Nanobody variants against a bacterial PIN domain protein

The target is a bacterial PIN domain-containing protein.

Target sequence: MEFLVDSSVWVALFLDFDTQHEKAARAISHINGPIFTPYCVIVEVATVLAYKHSKAQADAFLGYLSENRDIALIENVIEEEIMFYRSITKNVSFTDSSLIFLAKKLDARLITFDLELARIAKSM

Starting nanobody, numbered sequentially along the chain: EVQLVESGGGQVETGGSLRLSCQASGSISLIIYEAWFRQRPGKEREFVATILVPGGSTTYGSSVKGRFTISRDNAKSTVYLQMNSLKPEDTAVYYCYAVSIGEESWGQGTQVTVSS

Modelled complex:
Amino acid sequence: MEFLVDSSVWVALFLDFDTQHEKAARAISHINGPIFTPYCVIVEVATVLAYKHSKAQADAFLGYLSENRDIALIENVIEEEIMFYRSITKNVSFTDSSLIFLAKKLDARLITFDLELARIAKSM
Amino acid sequence: EVQLVESGGGQVETGGSLRLSCQASGSISLIIYEAWFRQRPGKEREFVATILVPGGSTTYGSSVKGRFTISRDNAKSTVYLQMNSLKPEDTAVYYCYAVSIGEESWGQGTQVTVSS
Repeated sequence: MEFLVDSSVWVALFLDFDTQHEKAARAISHINGPIFTPYCVIVEVATVLAYKHSKAQADAFLGYLSENRDIALIENVIEEEIMFYRSITKNVSFTDSSLIFLAKKLDARLITFDLELARIAKSM
Repeated sequence: EVQLVESGGGQVETGGSLRLSCQASGSISLIIYEAWFRQRPGKEREFVATILVPGGSTTYGSSVKGRFTISRDNAKSTVYLQMNSLKPEDTAVYYCYAVSIGEESWGQGTQVTVSS
């Protein structure tokens, strides 16, 4: 079983003052397979950590991703993601649409703290 | 699998200090989050302190902030809890907790008793 963990979980895990910090740790503990991490997630998490915490914390996140064998860094497939987004009539962000698309393309389970994203992903 | 073994508990007088240790063994290279929890008599288990292994960021429960310090020796895969200015209400069983991808682990607990 492969997984796709979105930015909400990673940010909560790496922001020590985030109220969902413990919830993020528990979510990670229940993942029993490889984690696909697309570039859009990497960009968002590293950017948020640098702004809300420090460059050092962003470096720690990036180092953890690059050194962990259970994490597969993957590239976005931009043209397919654009086509998928334009086919959707629902009011969703491009990033959320891309995560839904990639989760389906990779046959991966989407792990997110965003209940709206999770509900939309199941409806498609 | 990760196994956790706590040590350093015992009895101490009010105002005293203790240092708890938790050594991890097994599949330790993927530990991302370690924490201390405690269970006071008749109470539910409560959060004490965390350390995020990548980067070393720490977080504390409000009742212990300023008195307790969590730290980690990465080479020994050992996490510590330095407890200063101890109070009778700190009397509890202290548990070590670790998270890695696909696994969470608890230690057996170590008793800390603070006498007046």

All structures and effects on binding described here are computed estimates, not measurements.

The first design adds G55N/S100K to the starting nanobody, and the modelled interaction gets stronger. In CDR2, Gly55 only grazes the target's Gln57 and Ala60, whereas Asn55 hydrogen-bonds to Gln57 and the backbone of Ala56 and rests against Ala60. In CDR3, Lys100 has as little contact with target Ile28 and Ser29 as the serine it replaces. Binder Leu30 also settles against target Tyr64 and Asn68, while binder Pro54 leaves Tyr64. The new hydrogen bonds are a plausible reason for the gain, but the two mutations cannot be separated here. This design becomes the parent.

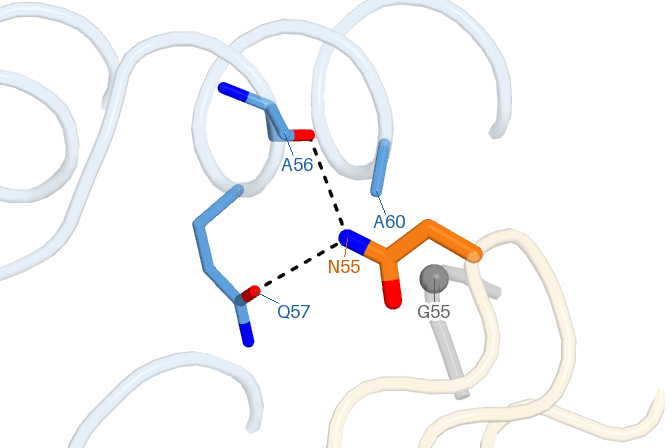
G55N beside target Ala56, Gln57 and Ala60, with the old side chain in gray, the new one in orange and target residues in blue. Only one of the repeated predictions is pictured each time, with dashes for its possible hydrogen bonds; the discussion ignores those that don't recur across predictions.

Y33V, in CDR1, is predicted to be neutral. Valine lies against target His21 as the tyrosine does, and binder Leu52 picks up a contact with target Phe17. The ring and hydroxyl of Tyr33 therefore seem dispensable. The parent stays as it is.

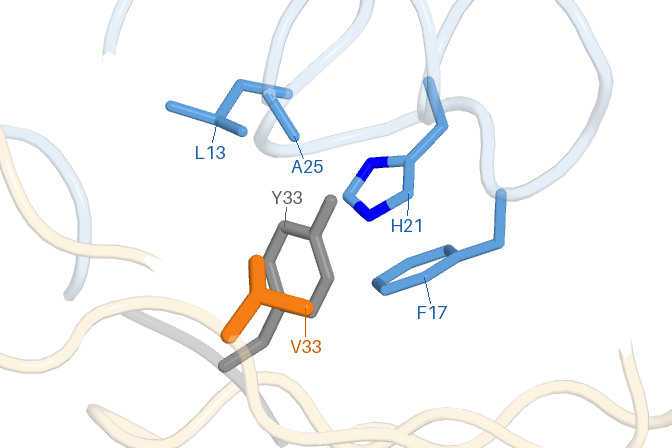
Y33V with target Leu13, Phe17, His21 and Ala25.

With Y33I, predicted affinity is about the same as the parent's. Isoleucine keeps the contact with target His21 and also reaches Leu13, to no evident benefit. Position 33 appears to accept aromatic and branched aliphatic side chains equally well, and the parent keeps its tyrosine.

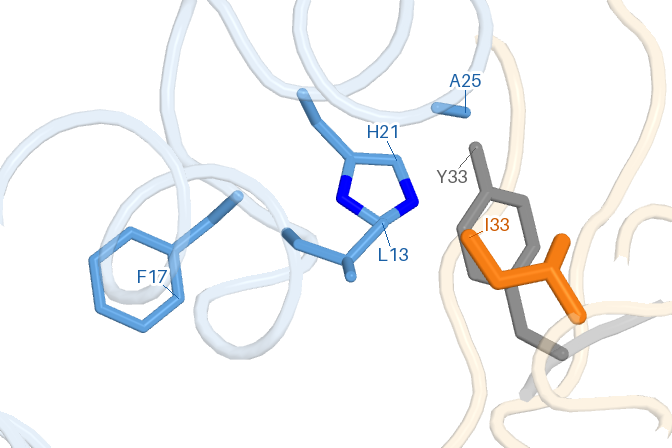
Y33I with target Leu13, Phe17, His21 and Ala25.

T50L/G102Y is predicted to impair binding. Binder Thr50 has no consistent contact, while Leu50 reaches target His21. Tyr102 keeps the glycine's main-chain hydrogen bond with target Ile28 and lies across Ile31, Asn32, Gly33 and Asp70. Binder Pro54 gains target Ala60, but binder Ile101 loses target Ile31. A bulky ring at 102 may disturb the seating of its neighbor, although Leu50 could also be responsible. Despite the added contacts, neither mutation is kept.

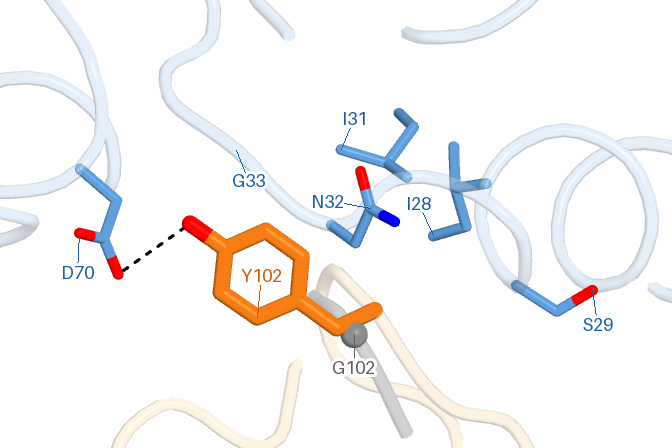
G102Y with target Ile28, Ile31, Asn32, Gly33 and Asp70.

On introducing L52S in CDR2, computed binding goes down sharply. Leu52 sits against target Phe14, whereas serine loses that contact and only brushes target Gln57. A short, polar side chain is poorly suited to covering an aromatic ring, so lost hydrophobic packing is the likely cause. Leu52 stays.

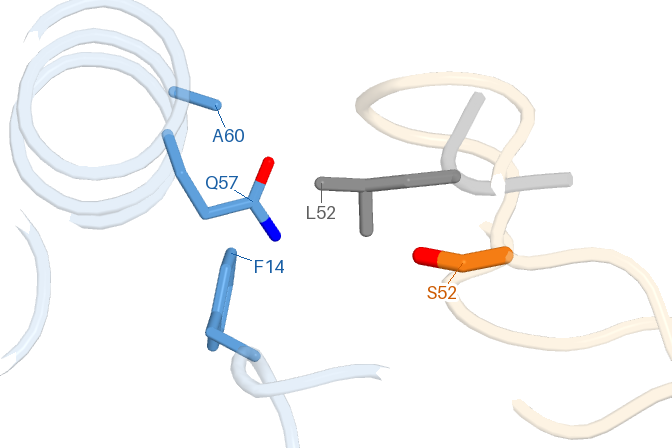
L52S with target Phe14, Gln57 and Ala60.

The next design carries V99I/I101M, and its predicted affinity is much lower. In the parent, Val99 touches target Ala25, and Ile101 fits among target Ile28, Ile31, Ile35 and Tyr64. The variant cannot be placed reliably on the target, so its contacts are unknown. Both mutations preserve hydrophobic character, which suggests that size and shape matter at one or both of these CDR3 positions. The design is set aside.

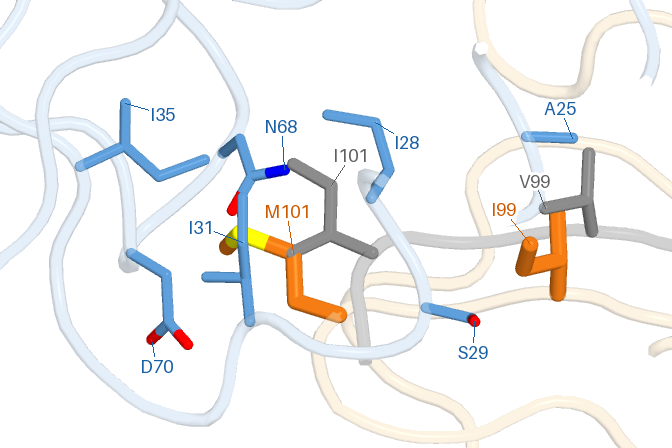
V99I/I101M with target Ala25, Ile28, Ser29, Ile31 and Ile35.

S57A/T59D, in CDR2, makes the modelled interaction weaker. Binder Ser57 skims the target's His53 and Gln57, while Ala57 meets target Phe17 instead. Asp59 stays against Phe17, as Thr59 does, and binder Leu52 joins it there. Farther away, binder Leu30 stops packing against target Tyr64, and binder Ile101 trades target Ile31 for Asp70. A carboxylate beside a nonpolar ring may be unfavorable, but the lost serine hydroxyl or the distant shifts could matter too. The parent is unchanged.

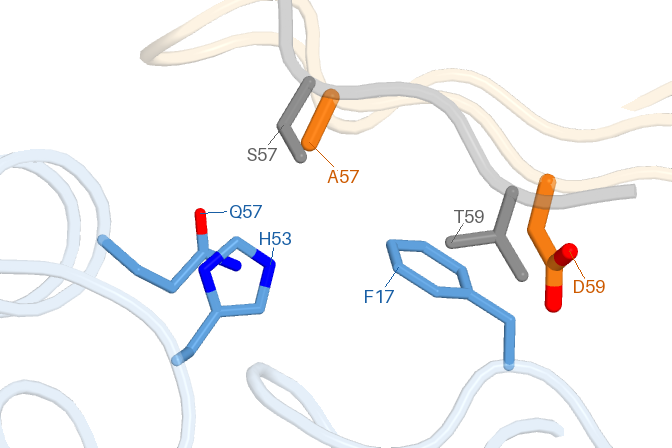
S57A/T59D with target Phe17, His53 and Gln57.

L30N, in CDR1, is predicted to be beneficial. Both residues hydrogen-bond through their backbone to target Tyr64 and lie against target Asn68. Asparagine gives up the leucine's packing with Tyr64, while binder Pro54 gains a contact with target Ala60. The gain belongs to this mutation, though the contacts do not clearly explain it. The parent now carries L30N/G55N/S100K.

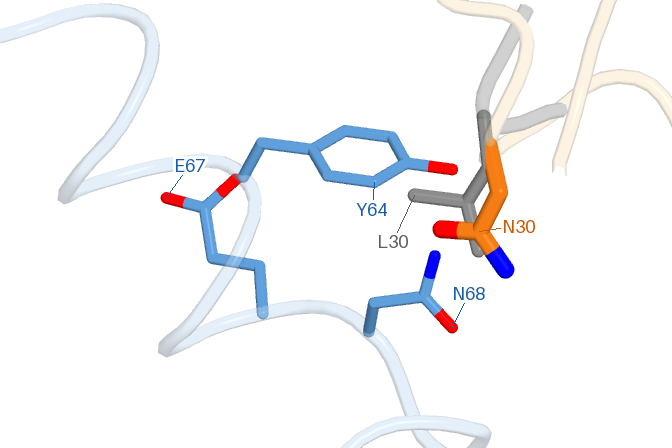
L30N with target Tyr64, Glu67 and Asn68.

With N30K/L52F, computed binding goes down. Lys30 retains the backbone hydrogen bond to target Tyr64 and the contact with Asn68. Phe52 still meets target Phe14 and extends to Gln57 and Ala60, while binder Pro54 loses its own contact with Ala60. The larger ring may crowd this part of CDR2, but a cost from the lysine cannot be excluded. Both mutations are dropped.

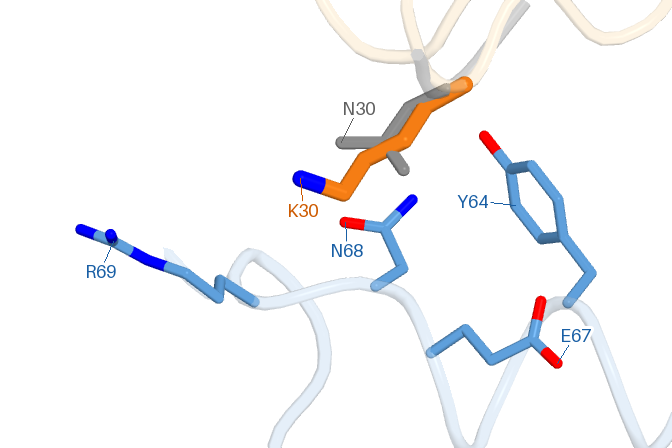
N30K with target Tyr64, Glu67, Asn68 and Arg69.

T59K leaves predicted affinity essentially unchanged. In the current parent, Thr59 touches and hydrogen-bonds to target Asp16. Lysine lies against target Phe17 instead, and no salt bridge to the aspartate appears. Either the two arrangements are worth about the same or this position contributes little. Thr59 is retained.

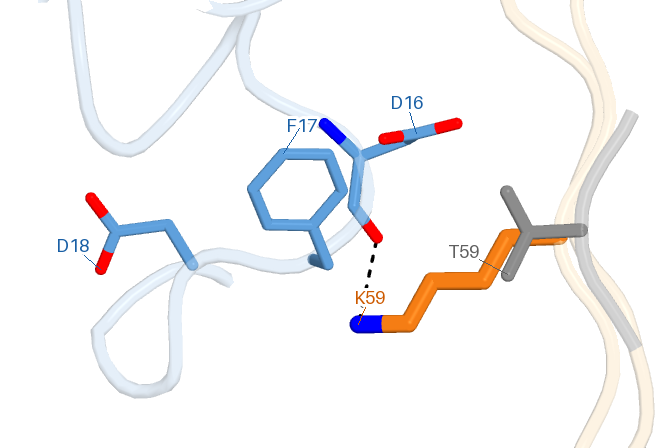
T59K with target Asp16, Phe17 and Asp18.

I101L is predicted to be strongly deleterious. Ile101 contacts a hydrophobic cluster formed by target Ile28, Ile31, Ile35, Tyr64 and Ile71. Leucine keeps Ile28, Ile35 and Ile71 but loses Ile31 and Tyr64, and a new contact between binder Val99 and target Ile28 does not compensate. The two side chains are isomers that differ in where they branch, so this pocket seems to select for shape as well as hydrophobicity. The parent keeps Ile101.

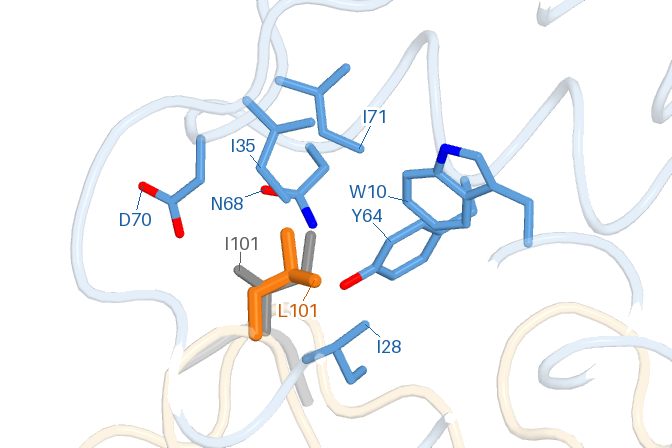
I101L with target Trp10, Ile28, Ile35, Tyr64 and Ile71.

For E103T, in CDR3, computed binding holds steady. Glutamate and threonine make the same backbone-to-backbone hydrogen bond with target Ser29. That bond does not involve the side chain, which probably explains why the change in length and charge is tolerated. The mutation is not carried forward.

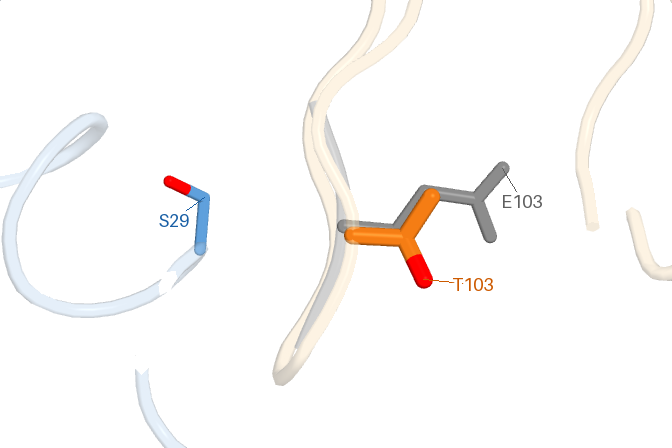
E103T with target Ser29.

G102D makes the modelled interaction much weaker. Asp102 preserves the glycine's main-chain hydrogen bond with target Ile28, adds one with Ile31, and presses against Ile31 and Asn32. Binder Pro54 loses target Ala60, but the contacts alone do not account for so large a drop. Together with the design containing Tyr102, this suggests that a side chain here is costly, perhaps because the close approach of the two backbones favors glycine's small size and flexibility. Gly102 stays.

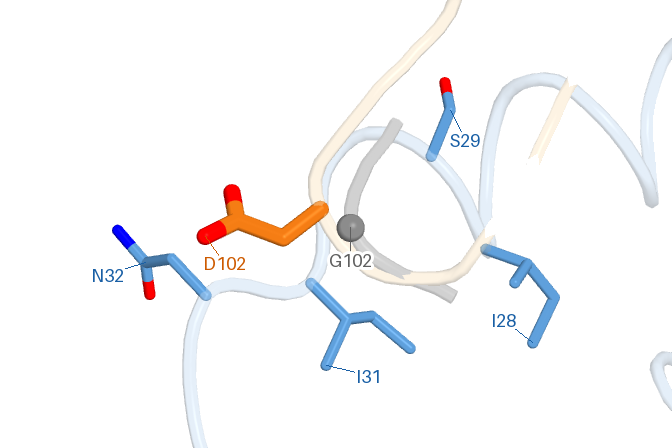
G102D with target Ile28, Ser29, Ile31 and Asn32.

N55L/E104H gives a far lower predicted affinity. In the parent, Asn55 hydrogen-bonds to target Ala56 and Gln57 and touches Ala60, while Glu104 in CDR3 rests on target Ser29. No trustworthy binding arrangement emerges for the variant. A leucine side chain cannot form the asparagine's hydrogen bonds, and histidine removes a negative charge, so either mutation could contribute. Neither is kept.

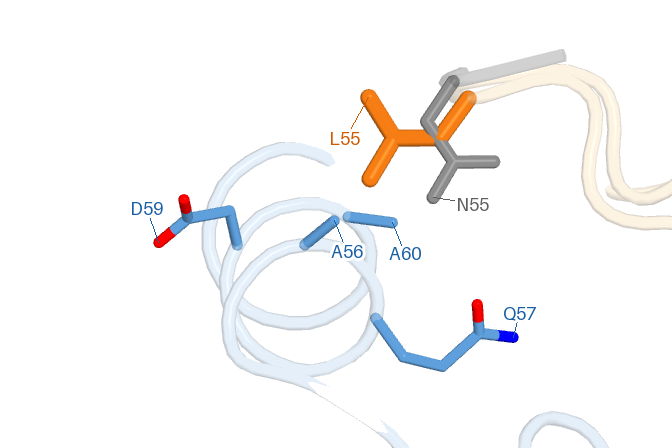
N55L with target Ala56, Gln57, Asp59 and Ala60.

T58K/K100S, which restores the starting serine at position 100, is predicted to be deleterious. Thr58 in CDR2 makes glancing contact with target Asp16, and Lys58 has no regular partner. Position 100 remains at the fringe of target Ile28 and Ser29 with either side chain. Binder Thr59 shifts from target Asp16 to Phe17, which binder Thr50 now touches too. These peripheral changes offer no clear explanation, and the parent keeps Thr58 and Lys100.

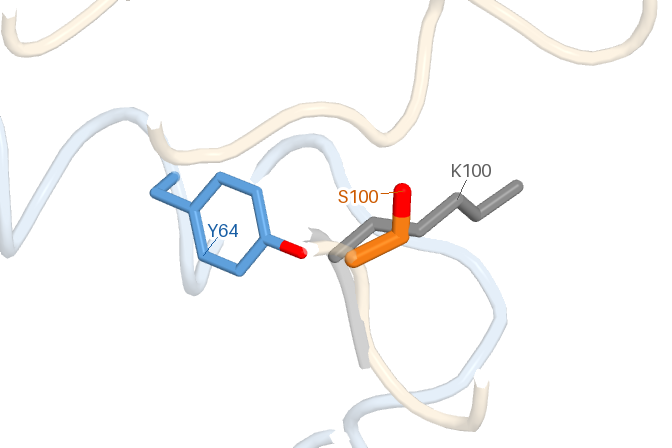
K100S with target Tyr64.

With N30I/I101Q, computed binding goes down steeply. The parent's Asn30 contacts target Tyr64 and Asn68, and its Ile101 fills the hydrophobic cluster around target Ile28 and Ile35. The variant's placement is too uncertain for its contacts to be read. A polar amide in that cluster is a likely liability, given that even leucine fares poorly there, although the effect of Ile30 is not separately known. The parent stands.

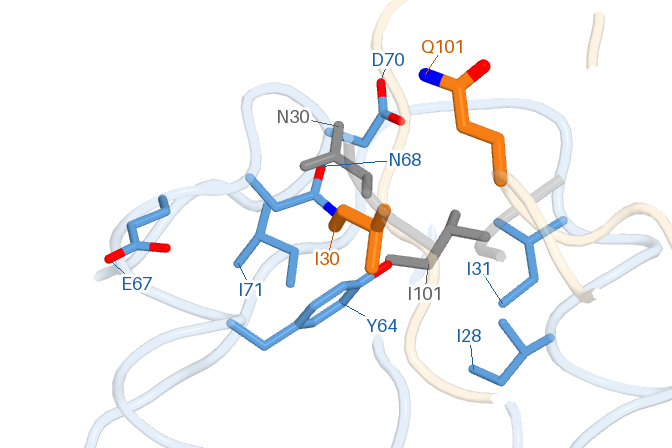
N30I/I101Q laid onto the parent's pose, with target Ile28, Ile31, Tyr64, Asn68 and Ile71.

N55S is predicted to improve binding. Serine keeps the hydrogen bond to target Gln57 while giving up the asparagine's bond to the Ala56 backbone and its contact with Ala60. Around it, binder Ser57 gains a hydrogen bond to target Gln57, binder Leu52 reaches target Leu13, and binder Pro54 returns to target Tyr64. Binder Thr59 no longer packs against target Asp16. A smaller residue that can still hydrogen-bond may let CDR2 as a whole sit more favorably. The parent becomes L30N/G55S/S100K relative to the start.

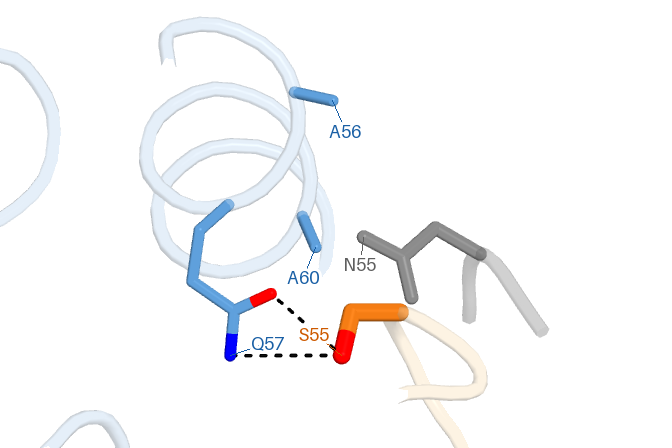
N55S with target Ala56, Gln57 and Ala60.

For N30Y/Y33V, predicted affinity is higher. Tyr30 keeps the backbone hydrogen bond to target Tyr64 and the contact with Asn68, and adds packing against Tyr64 and Glu67 and a hydrogen bond to the Glu67 backbone. Tyr33 lies against target His21 and Ala25 in the parent, whereas Val33 only grazes these and Leu13. Binder Phe37 loses target Glu22, and binder Leu52 loses target Leu13. Y33V alone is neutral in an earlier parent, so Tyr30 is the likelier source of the gain, though it is not tested alone. Both mutations are kept.

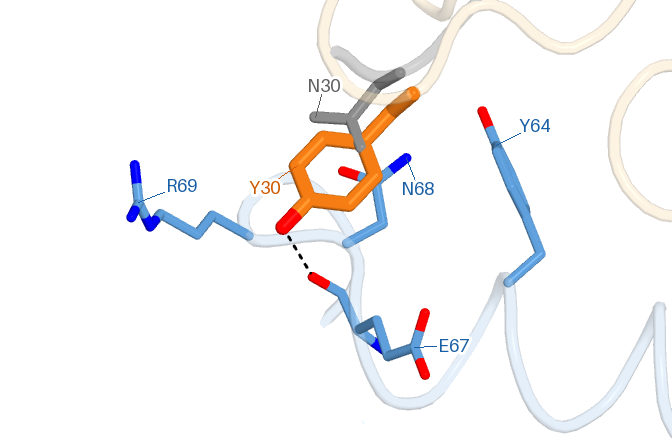
N30Y with target Tyr64, Glu67, Asn68 and Arg69.

This design, L30Y/Y33V/G55S/S100K relative to the start, is the best of the series. Its predicted binding is far stronger than the starting nanobody's, and its interface is modelled with confidence.

Final sequence: EVQLVESGGGQVETGGSLRLSCQASGSISYIIVEAWFRQRPGKEREFVATILVPSGSTTYGSSVKGRFTISRDNAKSTVYLQMNSLKPEDTAVYYCYAVKIGEESWGQGTQVTVSS

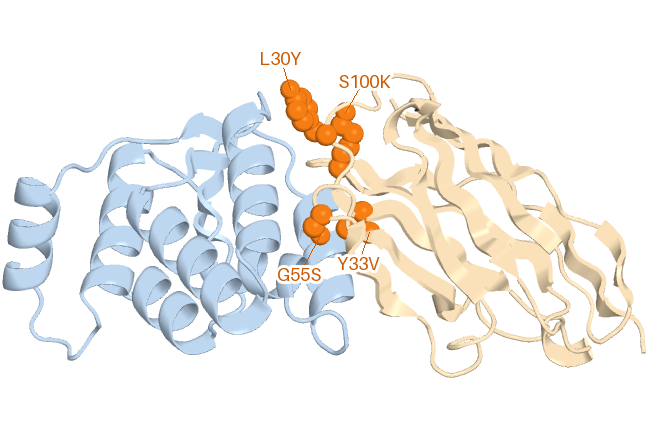
The whole final complex, with the target in pale blue, the binder in pale orange and the side chains that differ from the start as orange spheres.

Against this target, the predictions favor a binder with well-fitted side chains on two hydrophobic patches. Binder Ile101 occupies the cluster of target Ile28, Ile31, Ile35 and Ile71, with binder Val99 nearby on target Ala25 and Ser29. Binder Leu52 covers target Phe14 and Phe17, alongside binder Ile32 and Pro54, which both contact target Phe14 and Tyr64. Next to Ile101, binder residues 102 and 103 hydrogen-bond backbone to backbone with target Ile28, Ser29 and Ile31. Glycine is preferred at 102, while 103 accepts glutamate or threonine.

Around these patches, the predictions favor a small hydrogen-bonding residue at binder position 55, where serine joins binder Ser57 in engaging target Gln57. Tyrosine at binder position 30, lying along target Tyr64, Glu67 and Asn68, also appears favorable. Binder positions 33 and 59 tolerate the single substitutions tried, and the separate value of Lys100 is unresolved. The changes to avoid are reshaping Ile101, even to leucine, putting a small polar residue at 52, and adding a side chain at 102. Extra contacts alone are a poor guide, since several variants that touch more of the target at the mutated position have lower predicted affinity.